# A nanobody interface with a tautomerase family protein

The target is a tautomerase family protein from Alphaproteobacteria.

Target sequence: MPLTSIHIRRGKSPEYHEALMEQVYLSMYEALGTPEGDKFMTITEHEASCFNNSGNHAGIERSDDTVIIQITILAGRSVDQKKALYAALAEKLGKDPGVRKEDIFVSLIECAKEDFSLGNGIAQYA

Starting nanobody, numbered sequentially along its chain: QVQLQESGGGLVQAGGSLRLSCAASRSNYAIISMNWYRQPPGMQRELVATIDVVDTINYADSVKGRFTISRDRARNTVYLQMNSLKPEDTGVYYCNAKAADYYDPGPESYWGQGTQVTVSS

Predicted structure:
Amino acid sequence: MPLTSIHIRRGKSPEYHEALMEQVYLSMYEALGTPEGDKFMTITEHEASCFNNSGNHAGIERSDDTVIIQITILAGRSVDQKKALYAALAEKLGKDPGVRKEDIFVSLIECAKEDFSLGNGIAQYA
Amino acid sequence: QVQLQESGGGLVQAGGSLRLSCAASRSNYAIISMNWYRQPPGMQRELVATIDVVDTINYADSVKGRFTISRDRARNTVYLQMNSLKPEDTGVYYCNAKAADYYDPGPESYWGQGTQVTVSS
Repeated sequence: MPLTSIHIRRGKSPEYHEALMEQVYLSMYEALGTPEGDKFMTITEHEASCFNNSGNHAGIERSDDTVIIQITILAGRSVDQKKALYAALAEKLGKDPGVRKEDIFVSLIECAKEDFSLGNGIAQYA
Repeated sequence: QVQLQESGGGLVQAGGSLRLSCAASRSNYAIISMNWYRQPPGMQRELVATIDVVDTINYADSVKGRFTISRDRARNTVYLQMNSLKPEDTGVYYCNAKAADYYDPGPESYWGQGTQVTVSS
């Protein structure tokens, strides 16, 4: 844990998918101190008719390359740690696979230790 | 745990420059801040400079304008550029990190072994 859902438009390569997941993992590792190798991520590709990005809402010009990232994280992060995560995502995804910072939308959902099970029907941390 | 290794100390003439480096190893922790302290001969350890997770920087009054802290996040390394050195800057310089584990986010403090800086007049 964390748990990550990534939403993009259809038409990207497997290499692009791999870069998204790796750089999101590295961003969380750096900013949140997640365990080495702690990767629980999915990418969902959407047809144009099932995907929108609000265009230029809030003065941010978005493209069809918009990446929507939702991360469920364990509570206890400070505001500054969350800001560092957003900055790390922008930097790392910008380098590989080359997503513009304007195209990165991030939403965090906090949970408690009792709100997840890593498997075996057990709350490993509660 | 975080392990810290300082380098770049040495003997320098007054008015000279040195650049200290501190590499952090052990990557299961989020670095909250990286800090430089120094211990002058026969005195207590004192804070020199801090850089936090959002690049907010603070300096001790005695070094403002002469020392610059910076960070390479990719290498988990912090630097202290020390210019216009004075004999009173002599001491052992320690790297310090405040770091948190993801599952136990209370920050803990970690220390390097120190590097000697000697400024001769």

Every structure and binding outcome here comes from prediction, and none has been measured.

## The CDR3 tyrosines and the CDR2 valines

What does V53P/Y102F/Y103W do to the starting design?

It is predicted to diminish binding. In the starting binder, V53 of CDR2 rests on target D80. In CDR3, Y102 nestles among target M1, P2, L32, T34, L74 and R77 and hydrogen-bonds to the L74 backbone. Binder Y103 lies against target P35, L74 and Y125 and hydrogen-bonds to the M1 backbone.

The variant has no reliable pose, so its contacts are unknown. Both tyrosine hydroxyls are gone and proline restricts the CDR2 backbone, but the loss cannot be assigned to any one edit. The starting design remains the running best.

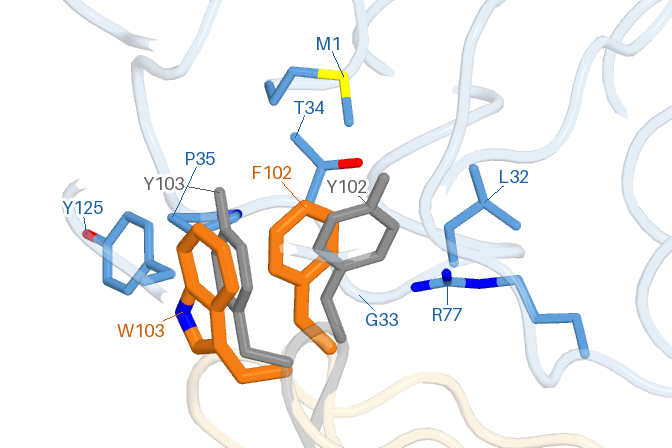
Binder edits Y102F/Y103W, with old side chains in gray and new ones in orange, beside target M1, L32, T34, P35, R77 and Y125 in blue. In every panel, a dashed line is a polar contact in that particular model; the discussion ignores those that don't recur across predictions.

How does the binder fare with V53G/V54W?

This variant is predicted to bind worse than the start. Both binder valines lean on D80, in a target helix, and after the edits the nanobody cannot be placed with confidence. Glycine removes a side chain and loosens the loop, while tryptophan adds a bulky ring next door. Either could spoil the fit against the helix, and neither is kept.

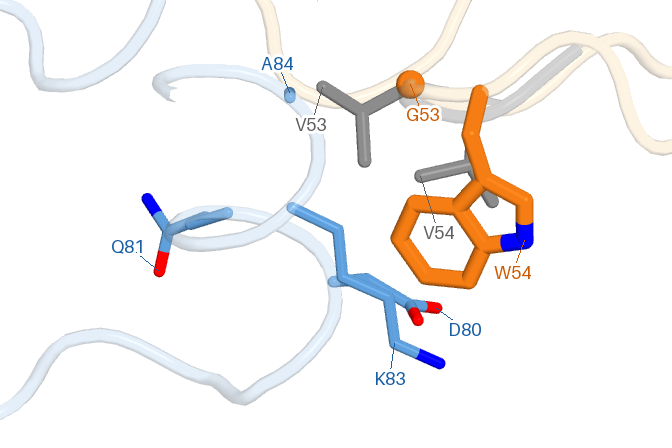
V53G/V54W laid onto the earlier design's pose, with target D80, Q81, K83 and A84.

## CDR1 and the other loop contacts

What follows from S27W/N28K/I32Y, all in CDR1?

The result is a predicted loss, so the running best stands. Binder S27 only grazes target Y29 and E36, N28 rests on target P35 and hydrogen-bonds to the E36 backbone, and I32 sits against target Q81. All the replacements are larger, and no dependable pose shows where they go. Crowding or loss of the asparagine's hydrogen bond are possible causes.

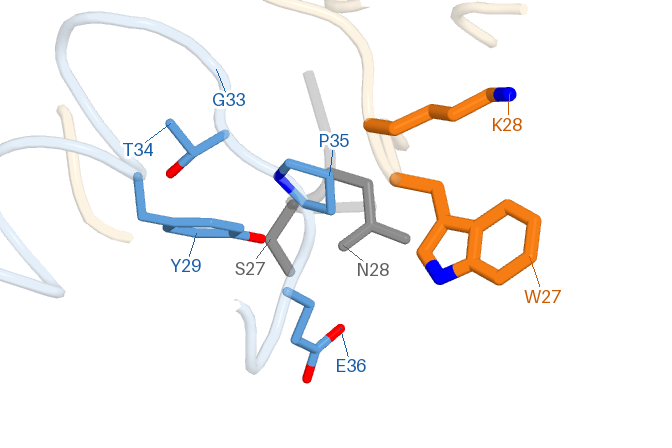
S27W/N28K beside target Y29, G33, T34, P35 and E36.

Does A30I/V54T change the complex?

It is predicted to destabilize the complex and is not carried forward. Beforehand, binder A30 touches target L32 and binder V54 touches target D80; afterward, the docking is uncertain. Isoleucine may need more room than the alanine site offers, and threonine puts a hydroxyl where valine has a methyl group. The variant does not separate these possibilities.

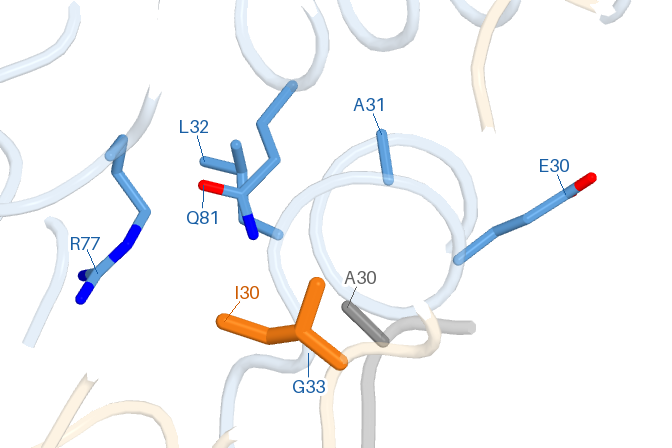
A30I with target E30, A31, L32, G33, R77 and Q81.

What about S27A/P105R?

The pair is predicted to diminish binding, leaving the start as the running best. Binder S27 is at the fringe of the interface, whereas P105 in CDR3 sits on target G76. The variant yields no trustworthy pose. Proline stiffens a loop and can lie close to the exposed backbone of a glycine, so a flexible, positive arginine near target R77 is a plausible culprit, although it is not tested alone.

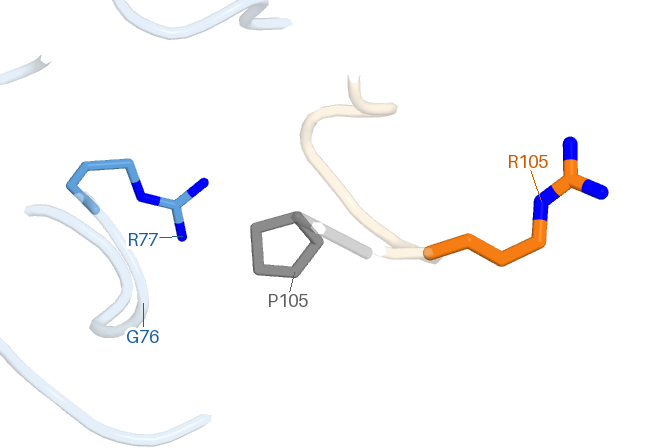
P105R laid onto the earlier design's pose, with target G76 and R77.

What is the effect of I32L by itself?

It is predicted to boost binding, and this variant becomes the running best. Binder L32 rests against target Q81 just as the isoleucine does, and elsewhere binder Y102 gains contact with target G33. Leucine is equally large and similarly hydrophobic, but branches farther from the backbone. The gain therefore probably reflects shape, perhaps by letting CDR3 settle differently.

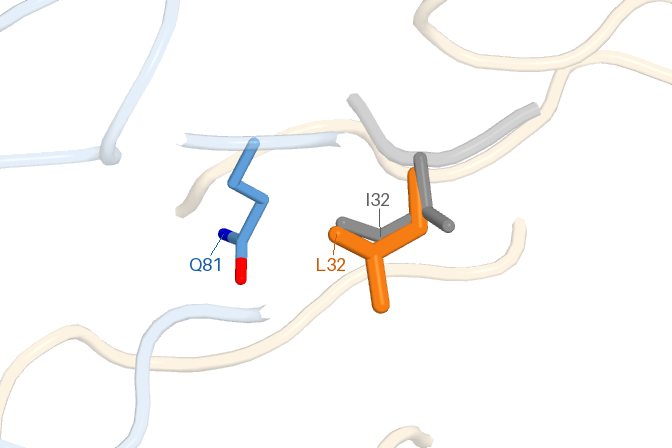
Binder edit I32L next to target Q81.

## The CDR3 pocket and its surroundings

How does Y103M compare with the running best?

It is predicted to bind far worse and is set aside. In the running best, binder Y103 lies against target P35, L74 and Y125, and its backbone hydrogen-bonds to target K113. With methionine there, no convincing pose emerges. This single edit shows how much the prediction depends on position 103. Hydrophobicity alone seems insufficient, probably because a thin, flexible chain cannot fill the space of a broad aromatic ring.

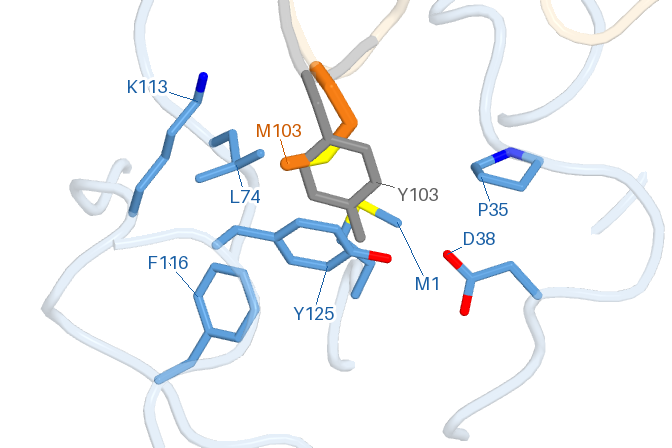
Y103M among target M1, P35, D38, L74, K113, F116 and Y125.

What happens with N28I/Y102E?

The outcome is a large predicted loss, and neither edit is kept. Binder Y102 is surrounded by target M1, G33, T34, P35, L74 and R77, while binder N28 hydrogen-bonds to the backbone of target E36. The variant's placement is unresolved. Glutamate would bring a charge into a partly nonpolar pocket and leave the ring's space unfilled, which nearby target R77 may not offset. Isoleucine also lacks the asparagine's hydrogen-bonding amide.

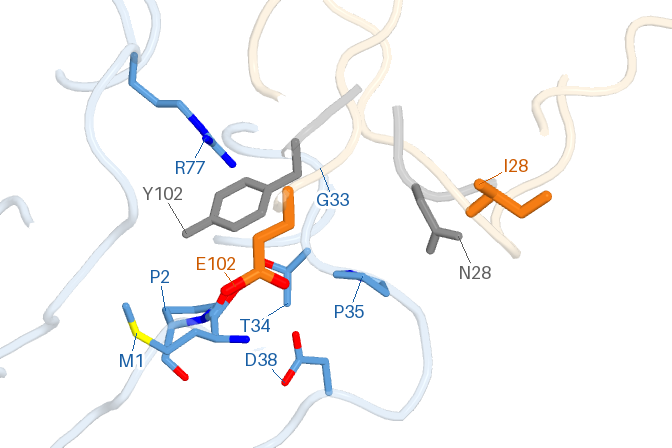
N28I/Y102E with target M1, P2, G33, T34, P35, D38 and R77.

Where does V54I/D101T leave the design?

It is predicted to stabilize the complex, and both edits join I32L in the running best. Binder I54 keeps the valine's contact with target D80. Binder D101 has no steady partner on the target, while T101 brushes target L32, G33 and R77.

Nearby, binder Y102 gives up packing against target G33 and P35 but forms a backbone-to-backbone hydrogen bond with G33. The backbone of binder N28 also gains a hydrogen bond to target Y29. The benefit could come from the larger aliphatic side chain, the removal of a charge beside Y102, or both.

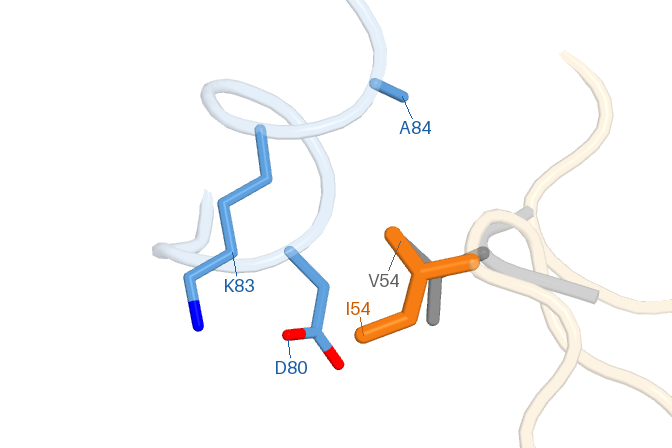
V54I beside target D80, K83 and A84.

What does S27M/N28Y/Y103W do?

Predicted binding is about unchanged, so the running best stays. Binder M27, like the serine, only skims target Y29. Binder Y28 lies along target Y29, P35 and E36 and hydrogen-bonds to E36, replacing the earlier bonds to Y29 and the E36 backbone.

Binder W103 keeps target L74 and Y125 and reaches F116, but loses P35 and the hydrogen bonds to M1 and K113. Binder Y102 takes over the bond to the target M1 backbone and loses contact with T34. These exchanges appear to balance, suggesting that another large aromatic can serve at 103, at least alongside these edits.

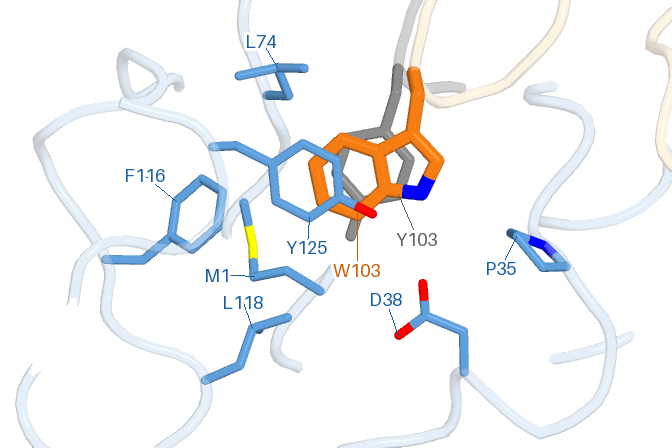
Y103W among target M1, P35, L74, F116, L118 and Y125.

How does the complex respond to A30V/Y103M?

The edits are predicted to destabilize it greatly and are dropped. In the running best, binder A30 meets target L32, and binder Y103 has its ring against target P35, L74 and Y125. The variant cannot be docked reliably. Since Y103M alone already causes a large predicted loss, it could account for this one, and little can be concluded about valine at 30.

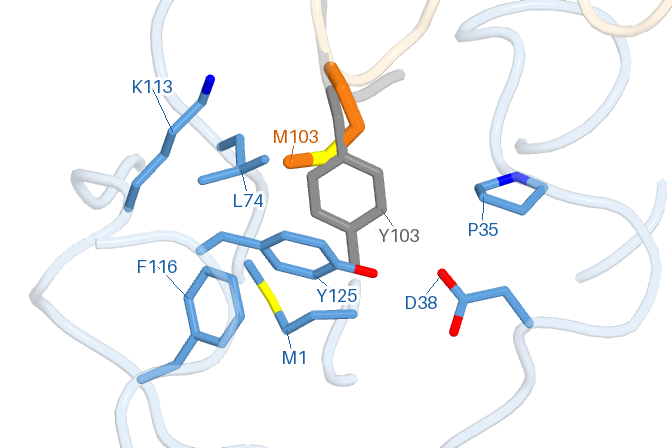
Y103M with target M1, P35, L74, K113, F116 and Y125.

What comes of Y29D/Y102H/Y103I?

This variant is predicted to bind far worse, so the running best is unchanged. Binder Y29 makes only glancing contact with target Y29, E30 and G33, whereas binder Y102 and Y103 pack extensively and hydrogen-bond to the target backbone. No credible pose is available for their replacements. Histidine is smaller and more polar than tyrosine, and isoleucine has no ring, so poorer filling of the pocket is a likely reason. The new charge at binder position 29 may also contribute.

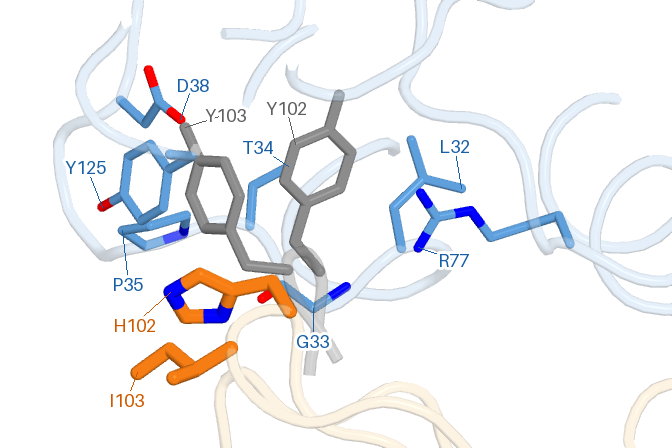
Y102H/Y103I laid onto the earlier design's pose, with target L32, G33, T34, P35, R77 and Y125.

## The target helix from D80 to A84

What is the result of D52S/V53I in CDR2?

It is a predicted gain, and both edits enter the running best. Binder D52 holds a negative charge close to target D80, while S52 is neutral and has no steady target contact. Binder I53 covers target D80 and A84, as the valine does by this stage. Its neighbor I54 now extends to target K83 and A84, though binder P105 loses contact with target G76. Relief of charge repulsion and a closer fit to the helix are both reasonable explanations, and their shares are unknown.

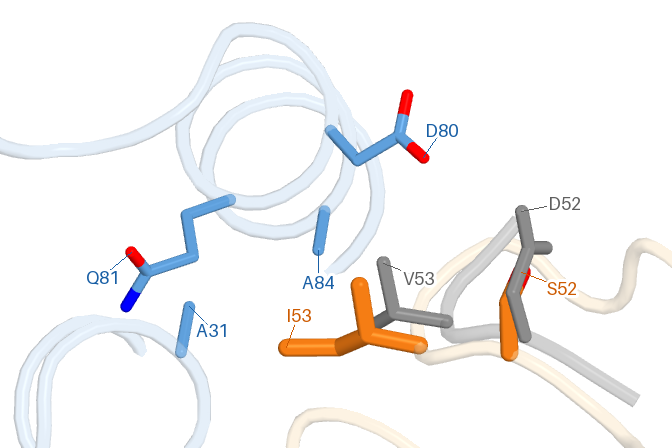
D52S/V53I beside target A31, D80, Q81 and A84.

Does M34L/A100N/G106D make a difference?

It is predicted to boost binding, and all three edits are carried forward. Binder A100 only grazes target G33, but N100 hydrogen-bonds to target Q81, a natural partner because amides both donate and accept hydrogen bonds. Binder P105 also returns to target G76. Binder positions 34 and 106 have no steady target contact before or after. The new hydrogen bond is the most visible explanation, though the other edits may help shape the loops.

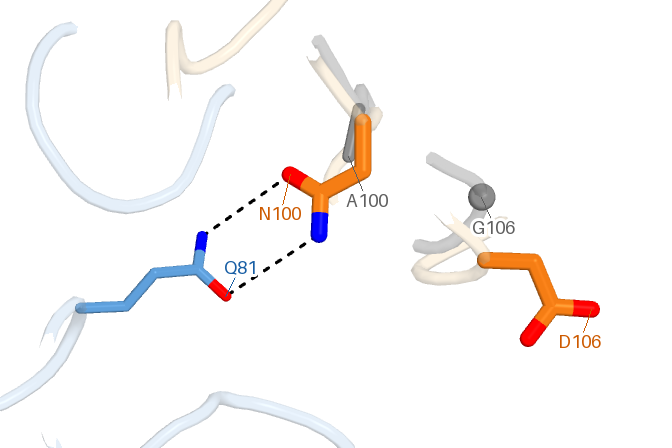
A100N/G106D with target Q81.

How does the binder fare with I53R/I54F?

The pair is predicted to diminish binding sharply and is not kept. Binder R53 retains contact with target A84 but loses D80, forming no salt bridge despite the opposite charges. Binder F54 touches target D80, K83 and A84, just as I54 does, and binder Y102 gains a backbone-to-backbone hydrogen bond with target L32. These contacts do not explain so large a loss, although bulkier side chains may fit the helix poorly.

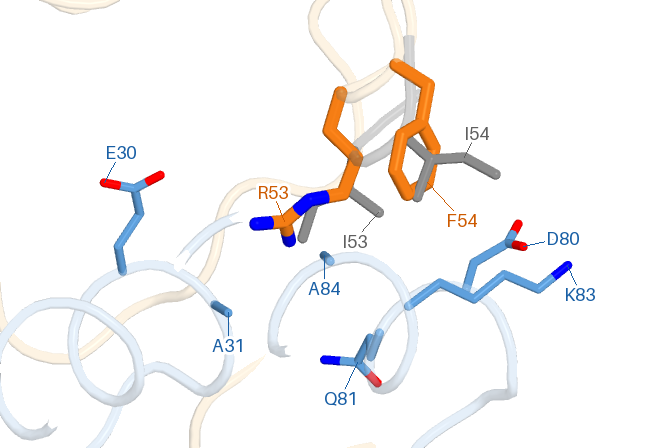
I53R/I54F with target E30, A31, D80, Q81, K83 and A84.

## The whole interface

The best design overall carries I32L/M34L/D52S/V53I/V54I/A100N/D101T/G106D. It is predicted to bind far better than the start, and its interface is modelled with confidence.

Final nanobody sequence: QVQLQESGGGLVQAGGSLRLSCAASRSNYAILSLNWYRQPPGMQRELVATISIIDTINYADSVKGRFTISRDRARNTVYLQMNSLKPEDTGVYYCNAKANTYYDPDPESYWGQGTQVTVSS

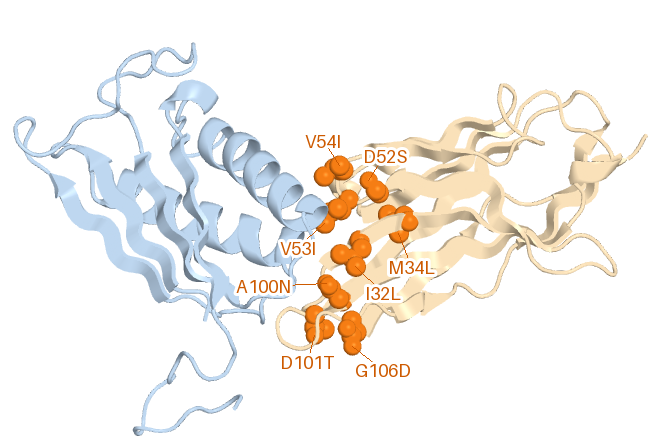
The whole final complex, with the target in pale blue, the binder in pale orange and side chains that differ from the start as orange spheres.

The predictions favor large aromatic side chains at binder positions 102 and 103. Y102 fills the pocket lined by target M1, P2, L32, T34, L74 and R77, and Y103 covers target P35, L74 and Y125, with both hydrogen-bonding to the target backbone. Every variant that replaces Y102 is a predicted loss, though each includes other edits. At 103, tryptophan is tolerated in one combination, while methionine is strongly disfavored.

Against the target helix, the predictions favor medium-sized aliphatic side chains: leucine at binder position 32 for target Q81, and isoleucines at 53 and 54 for the surface formed by target D80, K83 and A84. Neutral polar residues at binder positions 52, 100 and 101 accompany predicted gains, with N100 bonding to target Q81. Around the rim, the best design keeps binder N28 on target P35 and E36, a small A30 on target L32, and P105 on target G76.

The choices to avoid, judging mostly from combined edits, are a negative charge facing target D80; proline, glycine or arginine at binder position 53; aromatic or polar side chains at 54; arginine at 105; and, above all, smaller or nonaromatic replacements for Y102 and Y103.